Minibinder notes: nucleoside 2-deoxyribosyltransferase from Lactobacillaceae

The target is nucleoside 2-deoxyribosyltransferase, an enzyme that moves deoxyribose between nucleobases; the chain used here may be only one domain of it. The binder is a 66-residue, three-helix minibinder. Every structure and every outcome on this page is computed by a structure prediction model, not measured at the bench, so whether any of these designs really binds is unknown.

Target sequence: MLIYNGGDMLSVATQAQKAKENAQLRAMGFEVWSPQEDKEINDKQHQTQESNDHLAELIFEHDTIGMEEADIIIFEVANTNVGTCVEIGQMAQRMRNKAFFPPIYFHSYDIRRTNIPETGDRRSTSINQYLYGAILSLNPKGIQTWDEIVEEVERWL

Starting binder sequence: DEEVRREGLELGRRFARRNISLEQAEKFVRMLAEQTLENNPGVSREEVERRLKIYLEAVKEVLESR

In silico complex, binder last:
């Protein structure tokens, strides 16, 4: 079974966390499609004239193919990760008329909260409501912990 | 339904490219149906089972033609 493990790749800390997640999933017996691993491998090659000319298009196409080929999809969700927000929107639109829903799971590393959305005047840690609506359309359990997701995906083995 | 069959053929072609066994493919598709029932209370079990027959037949058709 192939898992697409999406999320933030913009910092050393998030790259390290994603690498641990990928290793854990592989130890369980999954194959993993991870955008981070491709981008890390090819960073020096991005300096060529041809690769730089089309890098954005290549990233978009490669990640789209990963989501199309995967059996299970996992997203790390943050308001500030606009790339993942686009990916969630792609999946939400793609799944509207499907006969069956694929297993798609969402988690967040925002340690200030365990429930989303927040309400009231102290919404500084809330997820965007439109984004959360897309998440719920794909999985009514909403945002789960990483450990909860690991338990869920094990059933697909 | 023509749309359900088309989706099953697409999955079958994806699994064929990855050399997924017929047994594993059937297990996966049956779990998709169960998840759809869990996540979509507005859809009857009878409708999901009807879709499952069409979908799984299409997947098997592709995998058996390899």
């Amino acid at each position: 079974m192939l898992i697409y493990n999406g999320g933030d790749m913009l910092s050393v800390a998030t790259q390290a966390q994603k690498a641990k997640e990928n290793a854990q999933l592989r130890a369980m017996g999954f194959e993993v499609w991870s955008p981070q691993e491709d981008k890390e491998i090819n960073d020096k090659q991005h300096q060529t004239q041809e690769s730089n000319d089309h890098l954005a298009e290549l990233i978009f196409e490669h990640d789209t193919i990963g989501m199309e080929e995967a059996d299970i999809i996992i997203f790390e969700v943050a308001n500030t990760n606009v790339g993942t927000c686009v990916e969630i929107g792609q999946m939400a639109q793609r799944m509207r008329n499907k006969a069956f829903f694929p297993p798609i799971y969402f988690h967040s590393y925002d340690i200030r909260r365990t429930n989303i959305p927040e309400t009231g005047d102290r919404r500084s840690t809330s997820i965007n409501q439109y984004l959360y609506g897309a998440i719920l359309s794909l999985n009514p359990k909403g945002i789960q912990t990483w450990d909860e997701i690991v338990e869920e995906v094990e059933r697909w083995l | 339904d023509e749309e359900v069959r088309r989706e099953g053929l697409e999955l079958g072609r994806r699994f064929a490219r990855r050399n997924i066994s017929l047994e594993q493919a059937e297990k996966f598709v049956r779990m998709l149906a169960e998840q759809t029932l869990e996540n979509n209370p507005g859809v009857s079990r009878e409708e999901v089972e009807r879709r499952l027959k069409i979908y799984l037949e299409a997947v098997k058709e592709v995998l058996e033609s390899r």

The site on the target mixes two characters. One side is acidic, with E68, E69 and D71 near the strand residues L2 and E31. The other is a greasy loop, A99 to P103, with K98 at its edge. The chain's first residue, M1, and its last two, W156 and L157, also take part, as do N139 and P140.

In the starting model, binder helix 1 faces the acidic patch: R14 and R18 form salt bridges with the target's D71, and R17 with E69. Helix 2 lays F28, M31, L32, A33 and T36 over W156 and F100, while Q35 hydrogen-bonds to the backbone of F101 and P102. Helix 3 adds R51, L52 and Y55 against F100. This design is the first incumbent.

1. E7D with N39M is predicted to be binding-neutral, and the incumbent stays. E7, on helix 1, lies against the target's K98 and hydrogen-bonds to the backbone of A99. D7 keeps both contacts and adds a salt bridge with K98. On helix 2, N39 touches only P140, whereas M39 reaches F101, N139 and P140. The extra contacts bring no predicted benefit, and the model doesn't show why.

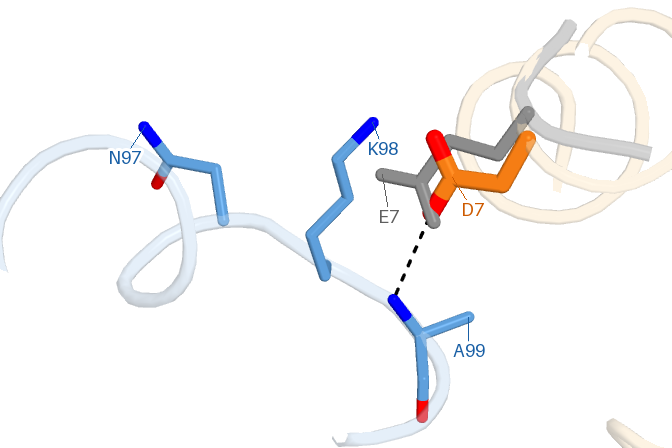
E7D on binder helix 1 beside target residues N97, K98 and A99, with the old side chain gray, the new one orange and the target blue. Here and below, any dashes link polar atoms that lie close in one sampled model; the discussion ignores those that don't recur across predictions.

2. With E7Q and N39D in place, the target is predicted to be engaged about as well as by the incumbent, which is kept. Q7 still lies against K98 and hydrogen-bonds to the backbone of both N97 and A99. D39 rests on P140 just as N39 does. Position 7 apparently doesn't need a negative charge, probably because a polar side chain can make the same backbone contact.

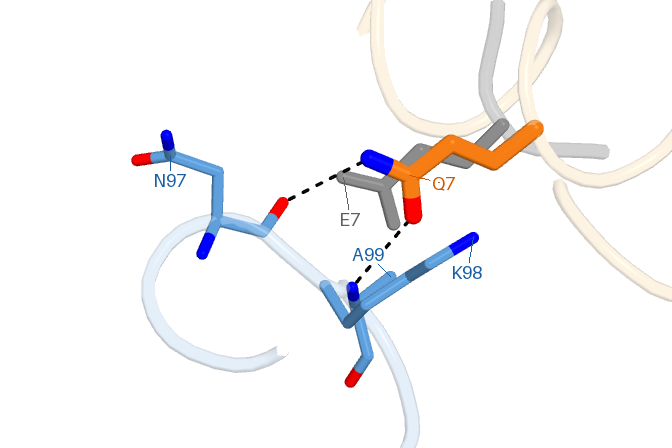
E7Q beside target residues N97, K98 and A99.

3. In the Q24F, A33V variant, recognition of the target is predicted to be poorer than in the incumbent, which stays. Both positions are on helix 2. Q24 touches the target's M1 and A33 touches F100; F24 and V33 hold neither contact steadily. On helix 1, R14 also loses its salt bridge with D71. The lost contacts fit the result, but the round can't say which swap matters more.

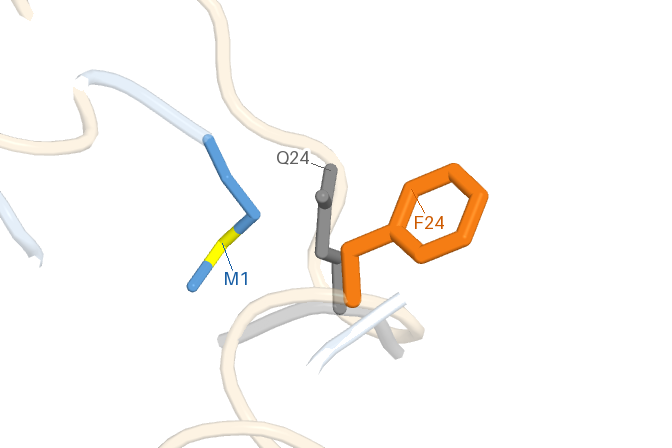
Q24F beside target residue M1.

4. The E7L and F15Y changes, both on helix 1, seem to hurt in the model, so the incumbent holds. L7 still lies against K98 but loses the hydrogen bond to the A99 backbone, as a side chain with no polar group must. Y15 gains a hydrogen bond to D71, where F15 makes only slight contact, yet R14's salt bridge with that same D71 disappears. Either swap could carry the loss.

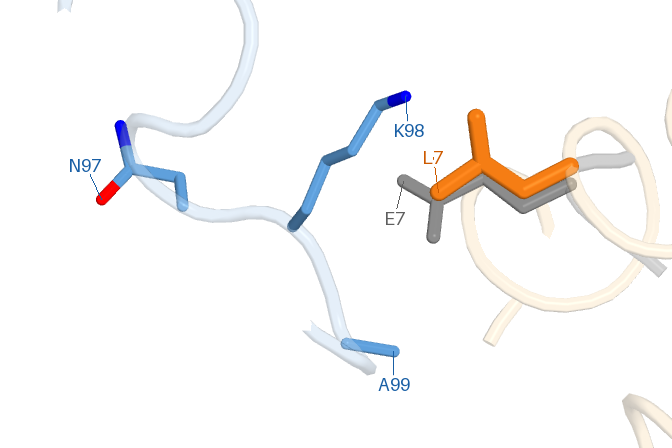
E7L beside target residues N97, K98 and A99.

5. Variant R17K, R18L, scored against the target: a large predicted loss in affinity, and the incumbent is kept. In the incumbent, R17 pairs with the target's E69 and R18 with D71. The variant's placement on the target is too uncertain for its contacts to be read. Leucine can't form a salt bridge, so losing the charge at position 18 is a likely contributor, though R17K may share the blame.

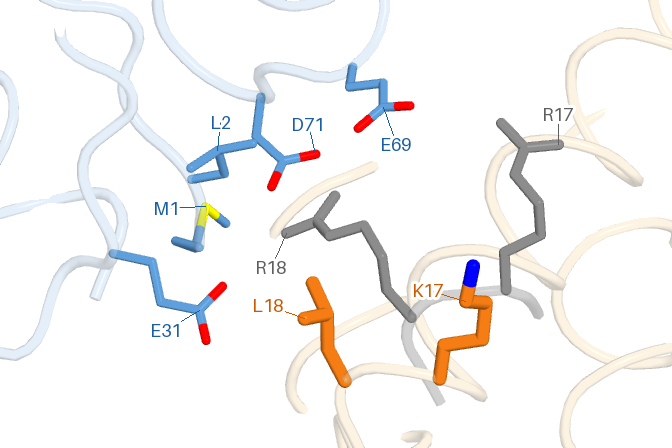
R17K and R18L beside target residues M1, L2, E31, E69 and D71.

6. Modeling suggests that, upon E26D and F28Y, the binder gains affinity for the target, and this variant becomes the incumbent. Both positions are on helix 2. D26, like E26, makes no steady contact. Y28 keeps the F28 contacts with M1, D71 and W156 and adds a hydrogen bond to the backbone of D71. That added polar contact is a plausible source of the gain, though the swaps aren't tested apart.

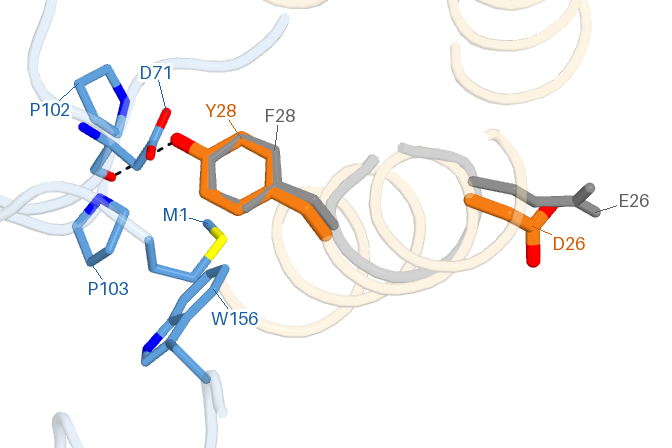
E26D and F28Y, with target residues M1, D71, P102, P103 and W156.

7. R14Y with A33T is predicted to be a large loss for binding, and the incumbent stays. R14, on helix 1, hydrogen-bonds to the E68 backbone, lies against E69 and pairs with D71. Y14 only grazes E68. T33 no longer makes the steady contact with F100 that A33 does. An uncharged side chain facing three acidic residues probably accounts for part of the drop, but A33T can't be cleared.

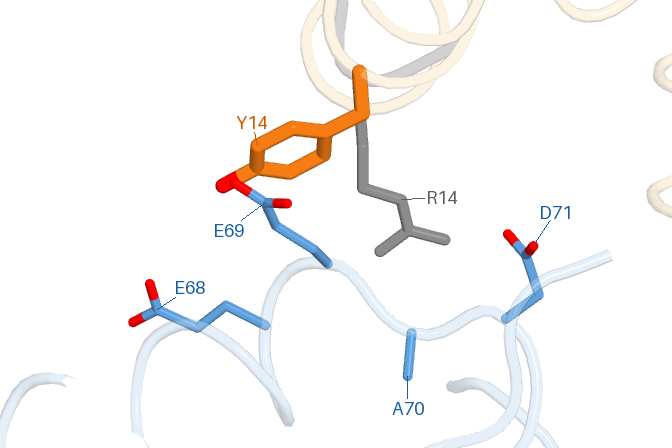
R14Y beside target residues E68, E69, A70 and D71.

8. With L32V and L52T in place, the target is predicted to be engaged worse than by the incumbent, which is retained. V32, on helix 2, still touches F100 and W156, as L32 does. On helix 3, both L52 and T52 make only marginal contact with F100. The contact list barely changes, so it doesn't explain the result; both new side chains are smaller, which may leave the greasy surface less well covered.

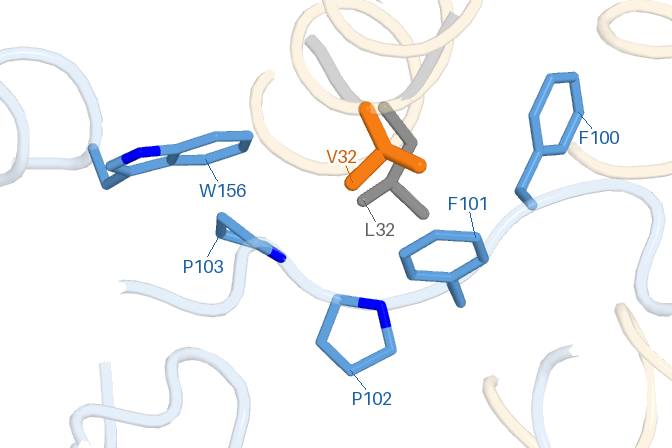
L32V beside target residues F100, F101, P102, P103 and W156.

9. In the R14L, L32S, L52M variant, recognition of the target is predicted to be poorer than in the incumbent, which holds its place. L14 keeps contact with E69 but loses the hydrogen bond to the E68 backbone and the salt bridge with D71. S32 keeps F100 and gives up W156. M52 touches F100 more fully than L52. The lost charge at position 14 likely counts against the variant, but three swaps arrive together.

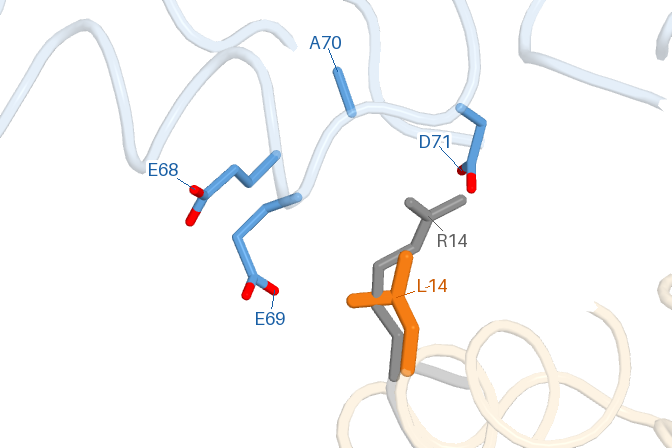
R14L beside target residues E68, E69, A70 and D71.

10. The R18M, K27E and Q35L changes seem to hurt badly in the model, and the incumbent is kept. R18 pairs with the target's D71; on helix 2, K27 hydrogen-bonds to the backbone of L157, and Q35 does the same with F101 while touching P103. No reliable placement comes out for the variant, so its new contacts are unknown. All three swaps remove a polar or positive group that is in use, which probably matters, in unknown shares.

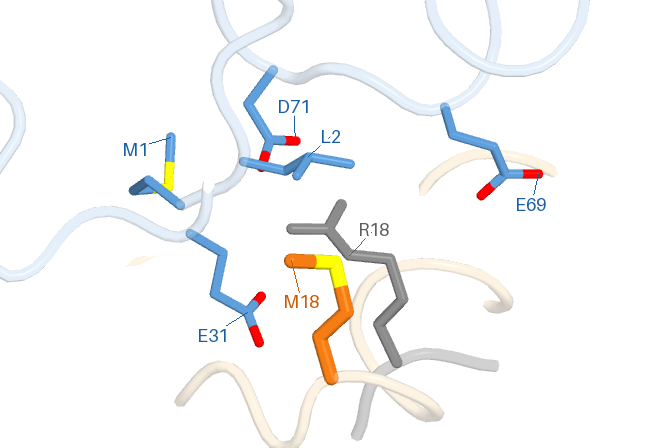
R18M beside target residues M1, L2, E31, E69 and D71.

11. Variant L11N, N39Y, K53R, scored against the target: a predicted gain in affinity, and it becomes the incumbent. Positions 11 and 53, on helices 1 and 3, make no steady contact before or after. On helix 2, N39 touches only P140, while Y39 lies against N139 and P140 and hydrogen-bonds to N139. R18 also picks up a salt bridge with E31. The larger tyrosine, with its polar group, is a likely contributor, but the swaps aren't separated.

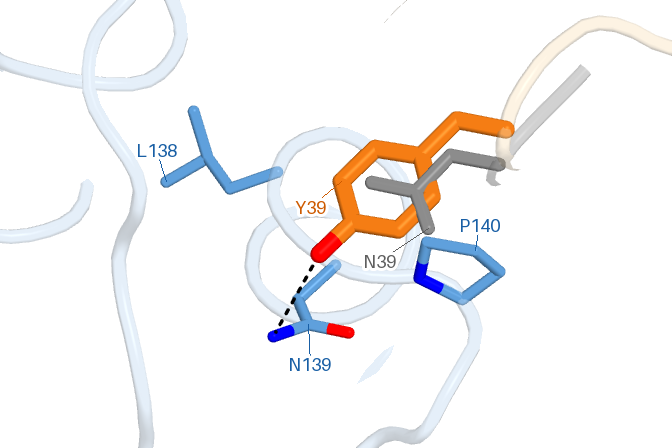
N39Y beside target residues L138, N139 and P140.

12. Modeling suggests that, upon Y39M and V48F, the binder loses much of its affinity for the target, so the incumbent stays. M39 keeps P140 but loses N139, including the hydrogen bond. On helix 3, F48 touches F100, as V48 does. Elsewhere, V4 lets go of A99 and M31 of R155. Methionine can't replace tyrosine's polar contact, which may explain part of the drop; the bulkier F48 may explain the rest.

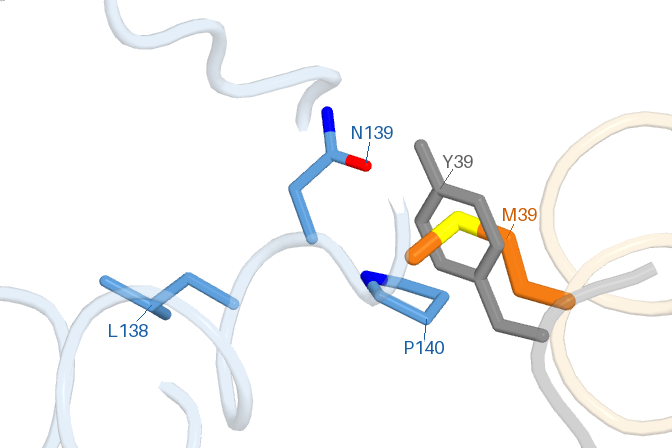
Y39M beside target residues L138, N139 and P140.

13. D1S with Q24R is predicted to be a gain for binding, and the variant becomes the incumbent. Position 1, in the loop at the binder's start, has no steady contact either way. On helix 2, Q24 has none in this incumbent, while R24 lightly touches M1, W156 and L157. M31 loses its contact with R155. Such faint contacts don't really explain the gain, and D1S could be part of it.

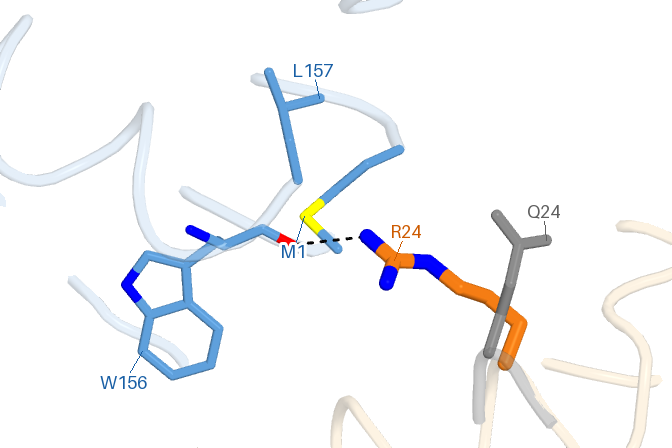
Q24R beside target residues M1, W156 and L157.

14. With T36I and L52K in place, the target is predicted to be engaged far worse than by the incumbent, which stays. I36, on helix 2, touches F100 just as T36 does. On helix 3, L52 lies against F100, while K52 only brushes it. The salt bridges from E10 to K98 and from R18 to E31 are lost too. A charged lysine facing a phenylalanine is a poor match, a probable but unisolated cause.

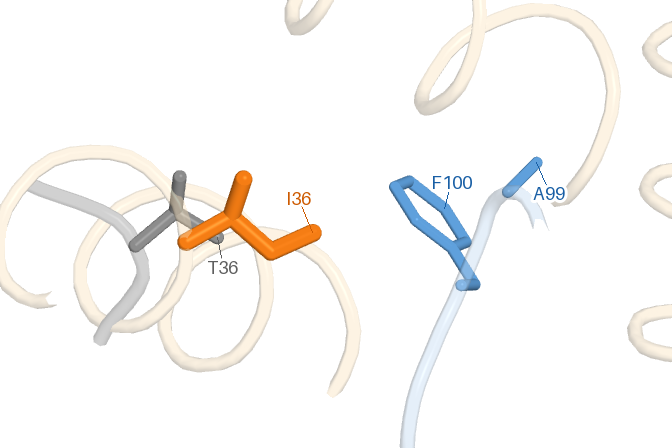
T36I beside target residues A99 and F100.

15. In the R51Q, E57A, R66Q variant, recognition of the target is predicted to be about equal to that of the incumbent, which is kept. On helix 3, Q51 lies against F100 as R51 does. E57, also on helix 3, and R66, in the end loop, make no steady contact before or after. The charge at position 51 seems dispensable, presumably because its target neighbor there is uncharged.

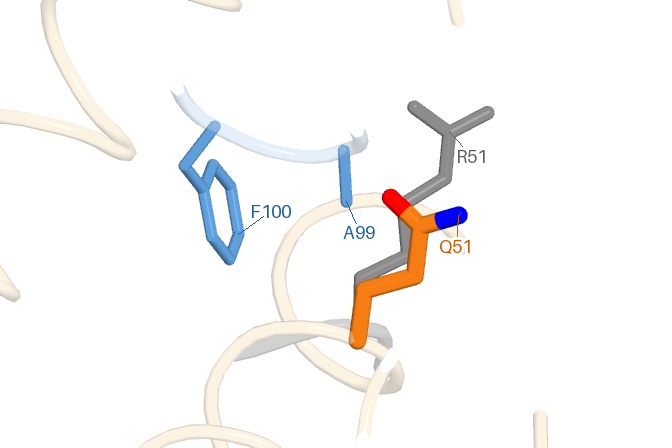
R51Q beside target residues A99 and F100.

16. The R14M and R24Y changes seem to hurt badly in the model, and the incumbent stands. R14 hydrogen-bonds to the backbone of E69 and A70 and pairs with D71; M14 only touches E69. Y24, by contrast, gains contact with M1 and a hydrogen bond to its backbone. R17 and R18 also lose their salt bridges with E69 and E31. Losing the positive charge at 14 probably outweighs what Y24 gains.

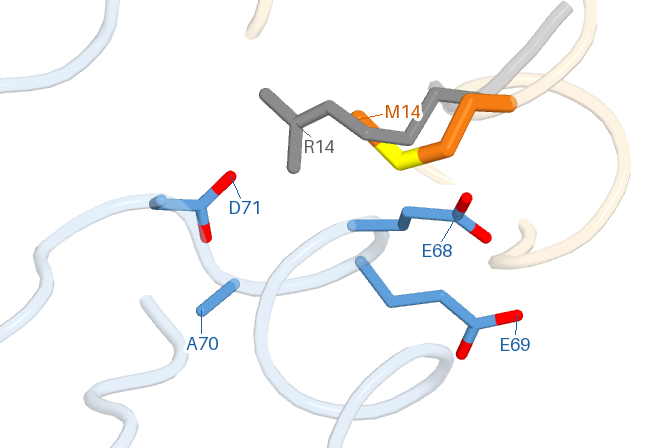
R14M beside target residues E68, E69, A70 and D71.

The overall best is therefore the variant from round 13, which carries D1S, L11N, Q24R, E26D, F28Y, N39Y and K53R. It is predicted to bind far better than the starting design.

Final binder sequence: SEEVRREGLENGRRFARRNISLERADKYVRMLAEQTLEYNPGVSREEVERRLRIYLEAVKEVLESR

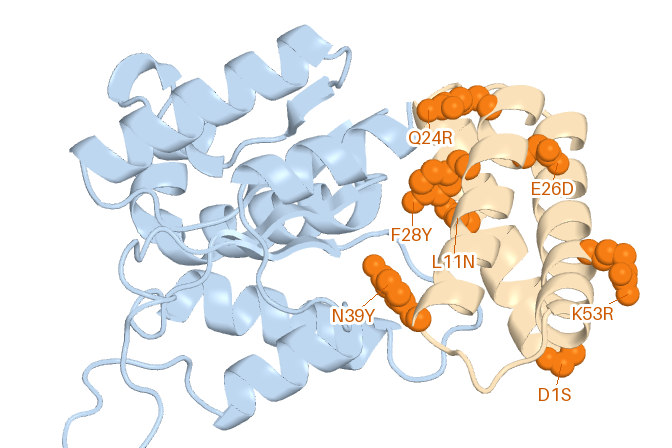
The whole final complex, with the target pale blue, the binder pale orange and the side chains that differ from the start shown as orange spheres.

What this target wants from a binder, as far as the predictions show, is positive charge on one side and a snug, mostly greasy surface on the other. Against E31, E69 and D71, they favor arginine at 14 and 18: tyrosine, leucine and methionine at 14 all score worse, as do leucine and methionine at 18, though always alongside other swaps. R17 is best left alone, since its only test comes with R18L.

Against F100 and W156, the predictions favor keeping L32, A33 and L52. Every replacement tried there comes with a loss, including smaller or polar side chains at 32 and a lysine at 52, but never in isolation. Position 51 tolerates glutamine.

Tyrosine looks favorable at 28, where it can reach the D71 backbone, and at 39, where it meets N139 and P140. Position 7 accepts glutamate, aspartate or glutamine, while leucine is doubtful. Arginine at 24 goes with a gain, and both aromatics tried there go with losses, for reasons the contacts leave open. Above all, the predictions favor avoiding greasy swaps at the arginines facing the acidic patch.